# A nanobody at the surface of a Klebsiella carbohydrate kinase

The starting design is a 123-residue nanobody (VHH) that sets all three CDRs and part of its framework against a carbohydrate kinase family protein from Klebsiella pneumoniae. The target sequence may be just one domain of that protein.

Target: MAILSIGFACFDQFFFLNEWPQENTKNFCHDFIESGGGPAANAAWLLGLWGEEVYYIGHLQQDLYGQRIIDEFAEAGVDTSQVVFSDDMITPLASVLVNRLTGSRTIITRKRLC

Starting binder: QVQLQESGGGLVQAGGSLRLSCAASERLSLINAIGWFRQAPGREREFLAQIEGSDGSTYYAESVKDRTTISRDNAKNTVYLEMNNLNADDTGIYFCAAVAFDFEGGKARSPYWGQGTQVTVSS

Computed backbone of the complex, before any changes:
Amino acid sequence: MAILSIGFACFDQFFFLNEWPQENTKNFCHDFIESGGGPAANAAWLLGLWGEEVYYIGHLQQDLYGQRIIDEFAEAGVDTSQVVFSDDMITPLASVLVNRLTGSRTIITRKRLC
Amino acid sequence: QVQLQESGGGLVQAGGSLRLSCAASERLSLINAIGWFRQAPGREREFLAQIEGSDGSTYYAESVKDRTTISRDNAKNTVYLEMNNLNADDTGIYFCAAVAFDFEGGKARSPYWGQGTQVTVSS
């Protein structure tokens, strides 16, 4: 049975830290990973990677992050034939600080609106 | 690199309940999601339920949502599946699955599967 996932997509940059940074300091992360994000997009990726037949439905931007998101859906086997592309905004970006010791996530996001 | 171990399977009477456990080798908050699947003999694998690691959000397959609960215990790195009112069609191998970061490969989402646990429903 096909699954539909409808909604918002963004682009996440994960900084994995072994020690929480203090204000006004320079810090290096131990691992860095970036990928598409957003609740509905994440659900589609998860189910697609698990082998389910999944369609993602939503709007993406005509920018480099929008293309990265499409490529990631393809790698997960998620159908994007119903995605609509726009060029009137930018893909929302998030910086996600992940504390490896506690498992916490702190998210700073830039909205897609200009 | 996430390892998953299911437990709690076995023989169950029709009308009874099951409670399965999936122990993960990593903090649940660092695992994108854990889900439960099952496969009856001669049938395709069927999604049952999932729980997201970051906020505990749950999603259930429509066919079982009325009698199924997925939950987690972050302190034990364990996810549970409870299902009530079992019948013969619930017989099969139940699998725990995860999607998690793969730091060695630099991937945000890599799938991992447990080995499965048998549940047999008798009348």

Numbering is sequential along each chain and follows no antibody scheme. The binder's Phe37, Phe47, Ala97 and Val99 gather around a target helix bearing Leu46, Leu47, Leu49 and Trp50. In CDR3, Phe101 and Phe103 cover the target's strand residues Phe16 and Ile33, while Arg109 forms a salt bridge with target Glu72. CDR1 lies along the target segment from Arg100 to Arg105.

All structures and binding effects here are model predictions, and experiments could show something different.

## The CDR2 rim and the CDR3 contacts

In round 1, I34A/S54E gives essentially no change in predicted affinity. Binder Ser54 rests against target Arg105, and glutamate turns that contact into a salt bridge, while alanine at 34 gives up a marginal contact with target Trp50. The charge pair may gain little over interacting with water, or the two replacements may cancel. The starting design is kept.

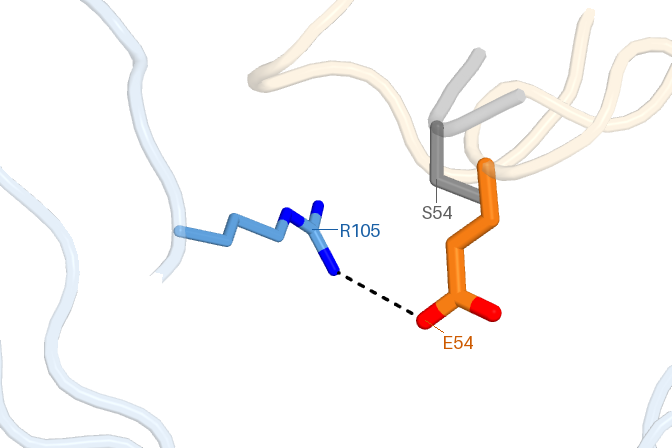
S54E beside target Arg105, with the old side chain in gray, the new one in orange and the target in blue. Each close-up shows one of several predicted models, with close polar atoms joined by dashes; some don't hold up in repeat predictions, and the text doesn't count them.

Round 2 brings L30Y/F101Y/P111K, which is predicted to bind more tightly than the starting design. Binder Pro111 only grazes target Leu49 and Trp50, whereas lysine lies against both and hydrogen-bonds to the Leu49 backbone. Its long hydrocarbon stem and terminal amine suit a helix end that offers both greasy side chains and free carbonyls. Binder Tyr30 adds target Val98 to its Gly103 contact, and Tyr101 keeps target Phe16 and Ile33 but loses Phe14. The credit cannot be divided, and all three are carried forward.

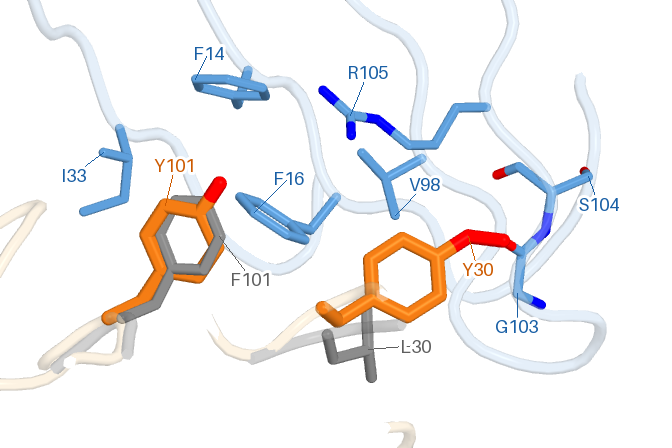
L30Y and F101Y among target residues including Phe14, Phe16, Ile33, Val98 and Gly103.

A97L/K111L, in round 3, is modelled as strongly affinity-reducing. Binder Leu111 still touches target Leu49 but loses the backbone hydrogen bond and the contact with Trp50. At binder position 97, leucine engages that tryptophan less than alanine does, which suggests that the larger side chain fits poorly. Neither is kept.

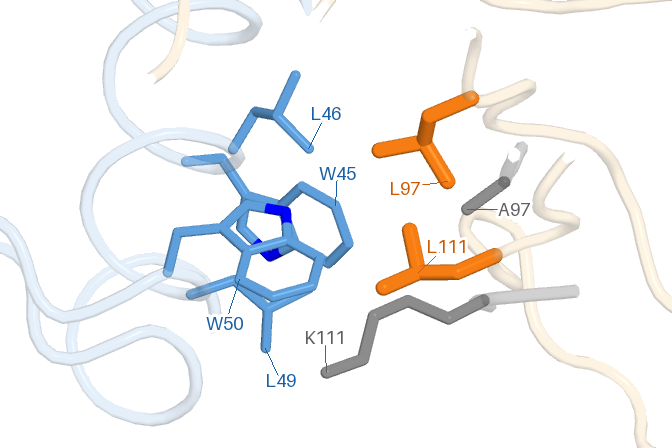
K111L and A97L against target Trp45, Leu46, Leu49 and Trp50.

The R27M/Q50V variant of round 4 is expected to bind far less avidly than the best design so far, and is dropped. Valine at binder position 50 can touch target Trp50 but cannot hydrogen-bond to it as glutamine does. Binder residue 27 moves from target Thr102 to Arg100 and Leu101, and the whole nanobody shifts. The missing hydrogen bond is a plausible cause, though the shift complicates any local explanation.

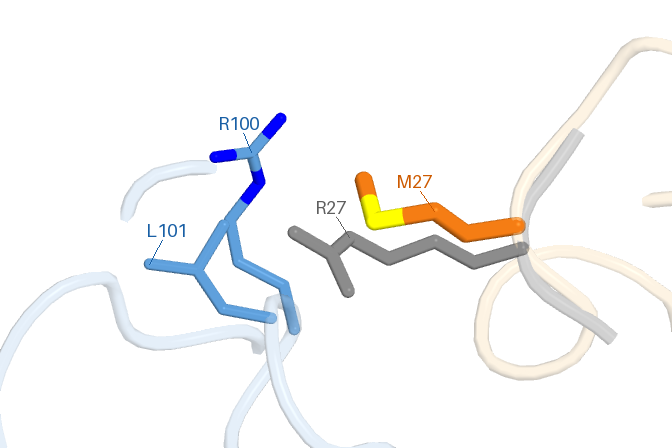
R27M near target Arg100 and Leu101, with the old binder laid onto the new pose.

When you put A98L/F103V into the binder in round 5, predicted affinity falls sharply. The variant cannot be placed reliably, so only the old contacts can guide us. Binder Phe103 spans target Phe16, Asp31 and Ile33, a patch probably too broad for valine. Binder Ala98 only brushes target Trp50, and leucine there might disturb the base of CDR3. Both are discarded.

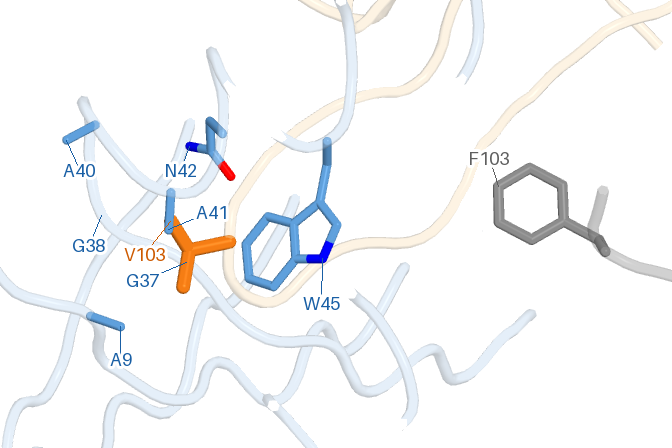
F103V laid onto the earlier design's pose, with target residues including Ala40, Asn42 and Trp45.

## CDR1 and CDR2 along the target helix

For N32T/A33G in round 6, the bottom line is improved predicted binding. Binder Asn32 hardly reaches target Leu46, but threonine settles against both Leu46 and Asn42, while glycine at 33 gives up most of alanine's contact with Leu46. Nearby, binder Gln50 gains a hydrogen bond to the target's Ala43 backbone, and binder Glu52 reaches target Pro39. Removing a methyl group may let the neighbours seat better on the helix. Both replacements join the best design so far.

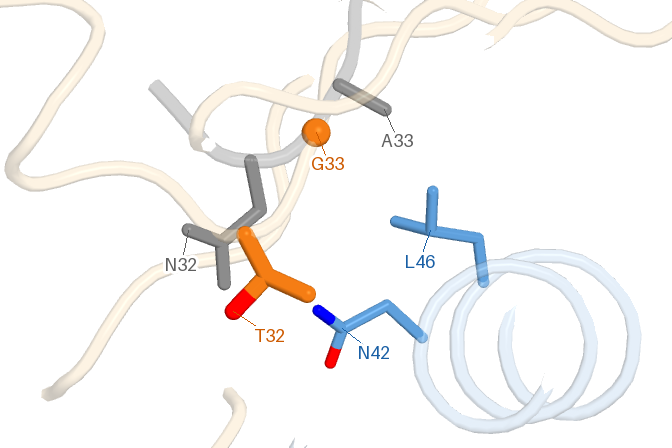
N32T and A33G beside target Asn42 and Leu46.

Round 7 tests E52A/Y59F/K111R, with a large loss in computed affinity. Binder Glu52 touches target Pro39, Asn42 and Ala43 and hydrogen-bonds to the Ala43 backbone; alanine retains only Asn42. Binder Phe59 keeps the tyrosine's contacts with target Ile3 and Leu47 and adds Ala43. Arg111 preserves the bond to the target's Leu49 backbone but loses lysine's packing on Leu49 and Trp50. Positions 52 and 111 therefore look the likelier culprits, and nothing is retained.

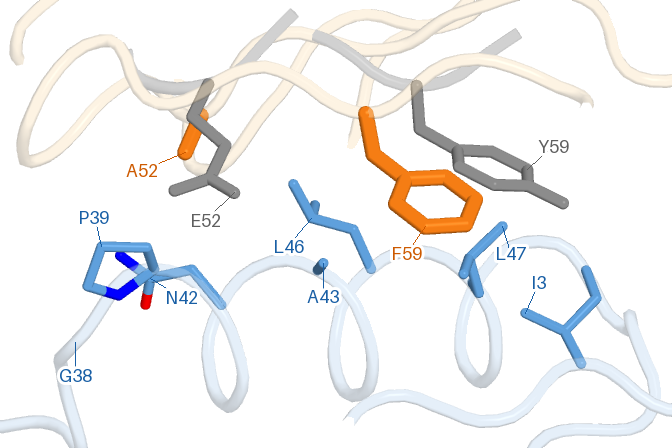
E52A and Y59F with target residues including Ile3, Pro39, Asn42, Ala43 and Leu47.

In round 8, the prediction marks G33V/S54D as strongly affinity-reducing. Binder Val33 makes fuller contact with target Leu46, but binder Thr32 loses target Asn42 and binder Phe47 loses target Leu47, as if the valine were propping the surfaces apart. Asp54 has no lasting contact, where serine skims target Asn42 and Arg105. The pair is set aside.

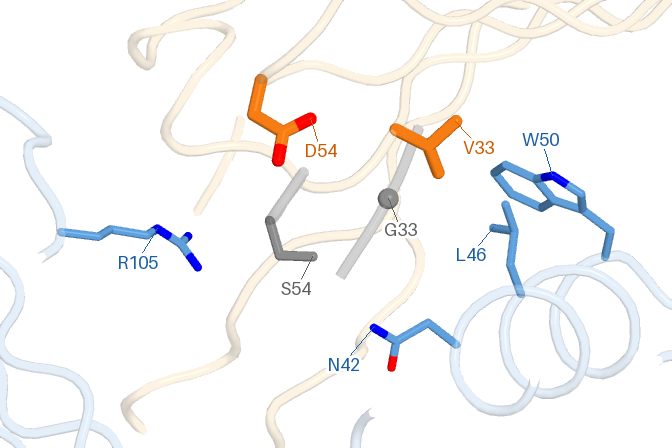
G33V and S54D with target Asn42, Leu46, Trp50 and Arg105.

The R27H/R109T variant in round 9 is predicted to bind less tightly than the best design so far. Binder Arg109 uses its whole length, lying across target Trp45 and Leu49, hydrogen-bonding to the Gly36 backbone and pairing with Glu72. Threonine keeps only Leu49. Binder His27 retains target Gly103 but loses arginine's hydrogen bonds to the Arg100 and Leu101 backbone. Either loss could matter, and both arginines stay.

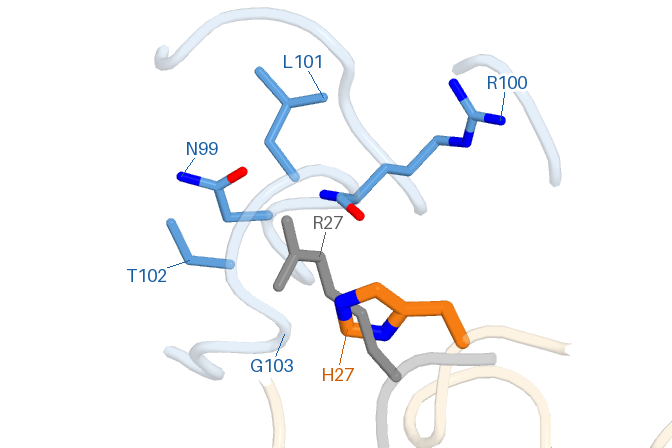
R27H beside the target segment from Asn99 to Gly103.

G33A/K111L, in round 10, is expected to bind much less avidly than the best design so far. Leu111 again forfeits the hydrogen bond to target Leu49, this time touching only Trp50. Restoring binder Ala33 recovers packing on target Leu46 but comes with the loss of two round 6 gains, Thr32 against target Asn42 and the Gln50 bond to target Ala43. Even a methyl group may get in the way here. Neither replacement is kept.

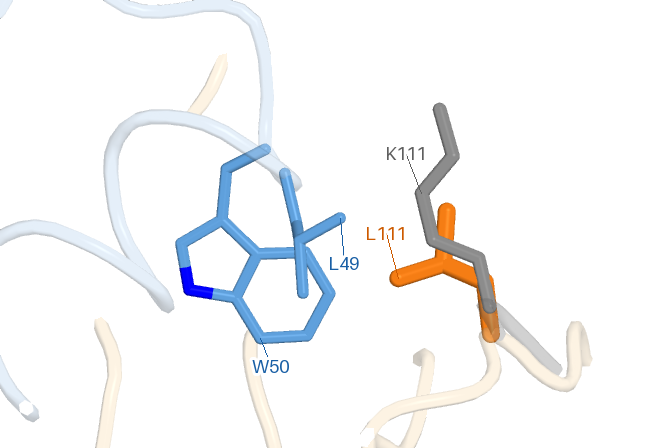
K111L next to target Leu49 and Trp50.

With S54A/S57P in the binder in round 11, predicted affinity holds. Both serines make only glancing contacts, which firm up as Ala54 meets target Arg105 and Pro57 meets target Pro39. These small nonpolar additions apparently offer little net benefit, so the round 6 design remains the best so far.

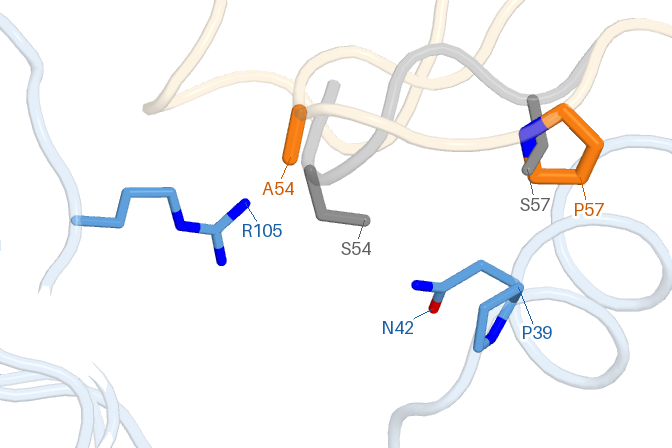
S54A and S57P with target Pro39, Asn42 and Arg105.

Round 12, G53F/S57L, comes out with improved binding in the model. Binder Leu57 rests on target Pro39, whose nonpolar ring is a natural partner for leucine. Position 53 makes no stable target contact as either glycine or phenylalanine, so any effect is presumably indirect, perhaps through the shape of CDR2. Binder Glu52 and Ser54 both gain hydrogen bonds to target Asn42, while Arg27 and Ser29 lose theirs to target Leu101 and Gly103. Both replacements are carried forward.

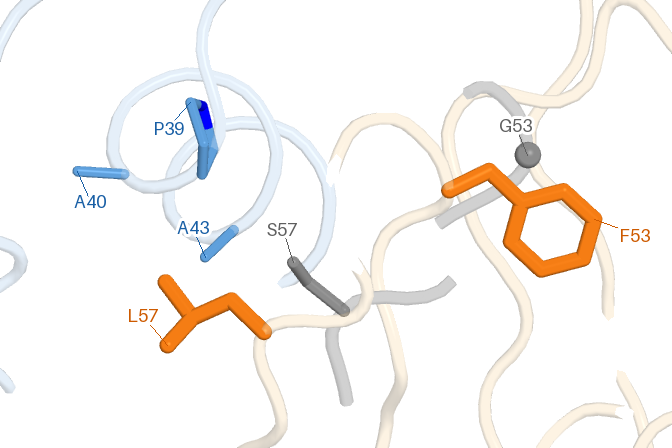
S57L and G53F with target Pro39, Ala40 and Ala43.

## CDR3 and the surface facing target Leu46 and Trp50

A98D/A108Q, in round 13, shows a large loss in predicted affinity and is dropped. Binder Ala98 and Ala108 only skim target Trp50 and Ser35, respectively, and the variant has no dependable pose, so the contacts do not explain the result. Both variants that alter position 98 lose a defined pose, hinting at a structural role for that alanine.

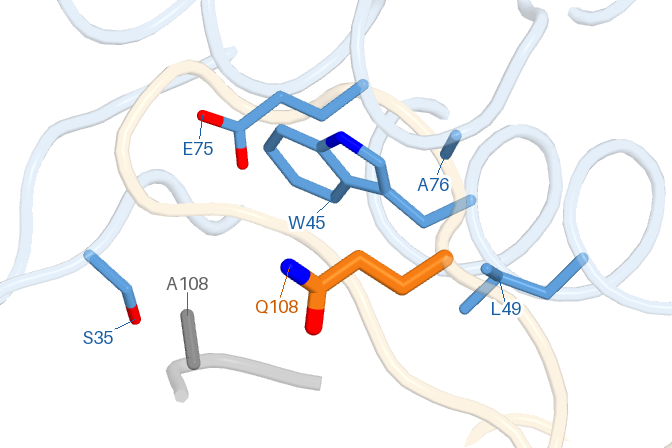
A108Q laid onto the earlier design's pose, with target residues including Ser35, Trp45 and Leu49.

In round 14, E52S/R109Y is modelled as binding far less tightly than the best design so far. Its placement is uncertain, but we can see what is removed: binder Glu52 on target Pro39 and Asn42, and binder Arg109 on target Gly36, Trp45, Leu49 and Glu72. Serine lacks glutamate's reach, and tyrosine cannot supply the salt bridge. This fits rounds 7 and 9 without isolating either position, and neither replacement is kept.

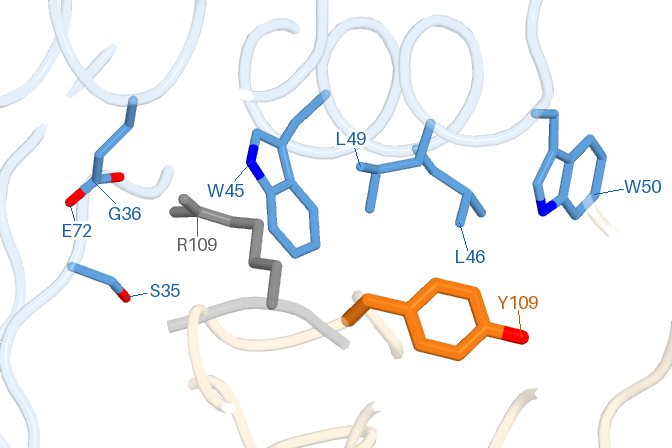
R109Y with target residues including Gly36, Trp45, Leu49 and Glu72.

Round 15's Y30K/A97K/V99E is computed to be strongly affinity-reducing, and no trustworthy pose emerges. Beforehand, binder Tyr30 touches target Phe16, Ala97 touches target Trp50, and Val99 sits among target Leu46, Leu49 and Trp50. All three become charged, and burying charge at 97 and 99 against that hydrophobic face is probably especially costly. The variant is discarded.

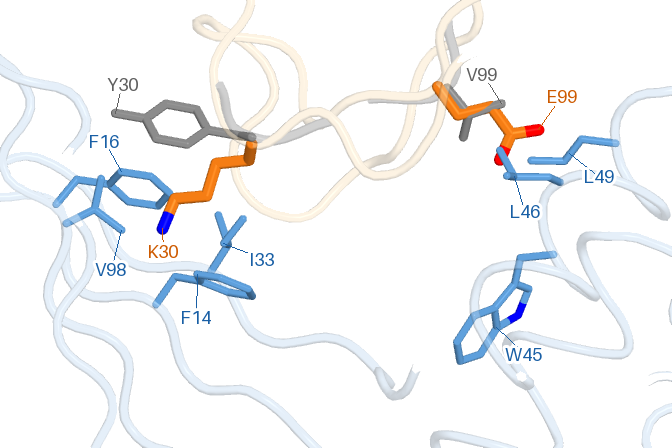
Y30K and V99E laid onto the earlier design's pose, with target residues including Phe16, Leu46 and Leu49.

The G33I/I51R variant of round 16 is expected to bind far less avidly than the best design so far. Binder Ile33 presses on target Leu46, but the nanobody moves and its Thr32 loses both target Asn42 and Leu46. Arg51 finds no steady partner, where isoleucine lightly touches target Leu46. Alanine, valine and isoleucine at 33 all coincide with Thr32 leaving target Asn42, which points to crowding. Gly33 and Ile51 stay in the binder.

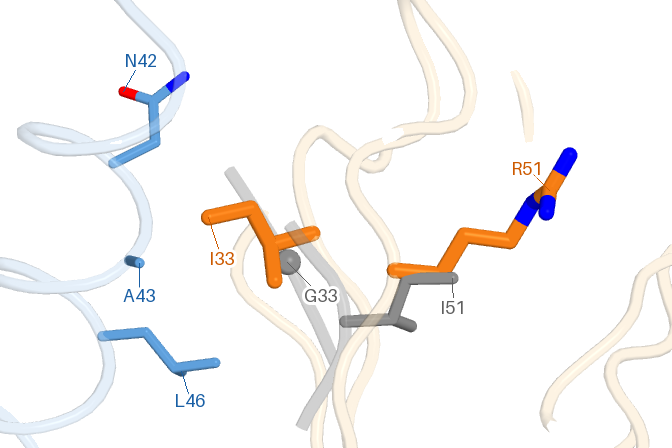
G33I and I51R with target Asn42, Ala43 and Leu46.

## The strand patch and the ends of the helix

When Y30E/F103W goes into the binder in round 17, predicted affinity stays about level. Glu30 exchanges tyrosine's contact with target Phe16 for Phe14, Ile33 and a salt bridge to Arg105. Trp103 covers the same target Phe16, Asp31 and Ile33 as phenylalanine, suggesting that either ring serves. As in round 1, pairing with target Arg105 brings no evident net gain, and the best design so far is unchanged.

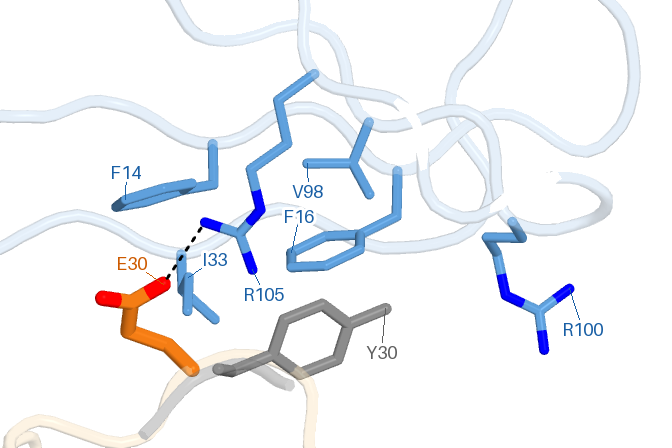
Y30E among target residues including Phe14, Phe16, Ile33 and Arg105.

The verdict on L57V/A97F in round 18 is poorer predicted binding. Binder Val57 still touches target Pro39 and Phe97 still touches target Trp50, but binder Phe47 and Lys111 lose their packing on target Leu47 and Leu49, respectively. A bulky ring at 97 may lift these neighbours away, though the shorter valine could also contribute. Neither is kept.

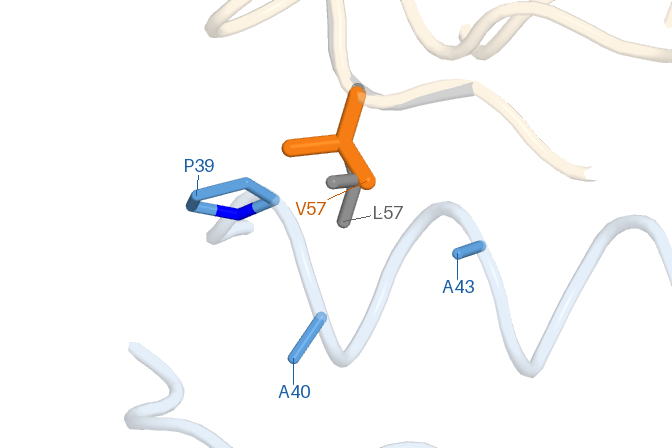
L57V beside target Pro39, Ala40 and Ala43.

## The interface as a whole

The best design overall is the one from round 12, carrying L30Y/N32T/A33G/G53F/S57L/F101Y/P111K. It is predicted to bind far better than the start, and its interface is modelled with confidence.

Final binder: QVQLQESGGGLVQAGGSLRLSCAASERLSYITGIGWFRQAPGREREFLAQIEFSDGLTYYAESVKDRTTISRDNAKNTVYLEMNNLNADDTGIYFCAAVAYDFEGGKARSKYWGQGTQVTVSS

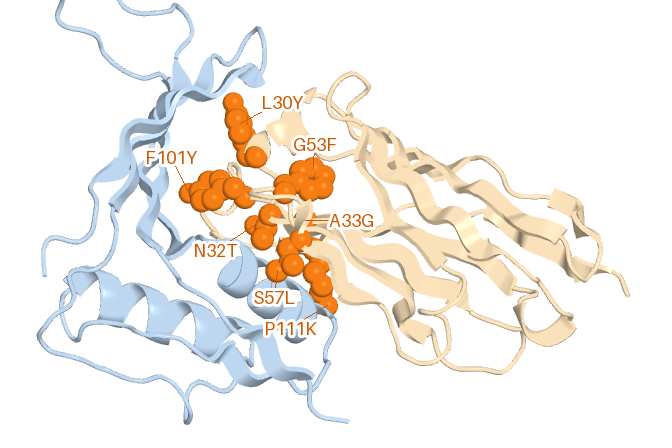
The final complex, with the target in pale blue, the binder in pale orange and the side chains that differ from the start as orange spheres.

The predictions favor a close hydrophobic fit around the target's Leu46, Leu47, Leu49 and Trp50, supplied by binder Phe37, Phe47, Tyr59 and Val99, with glycine at 33 and alanine at 97 apparently leaving room for the helix. Around this core they favor polar side chains that also pack: Gln50 bonded to target Ala43 and Trp50, Thr32 and Glu52 at target Asn42, Lys111 at the target's Leu49 backbone, and Arg109 reaching target Glu72. Leucine at binder position 57 covers target Pro39, and an aromatic ring at 103 covers the strand patch.

The predictions argue against adding bulk at binder positions 33, 97 or 98, placing charge at 97 through 99, or shortening the polar side chains at 50, 52, 109 and 111. Salt bridges to target Arg105 seem to offer little. Because every round combines replacements, these preferences are inferences, firmest where the same pattern recurs with different partners.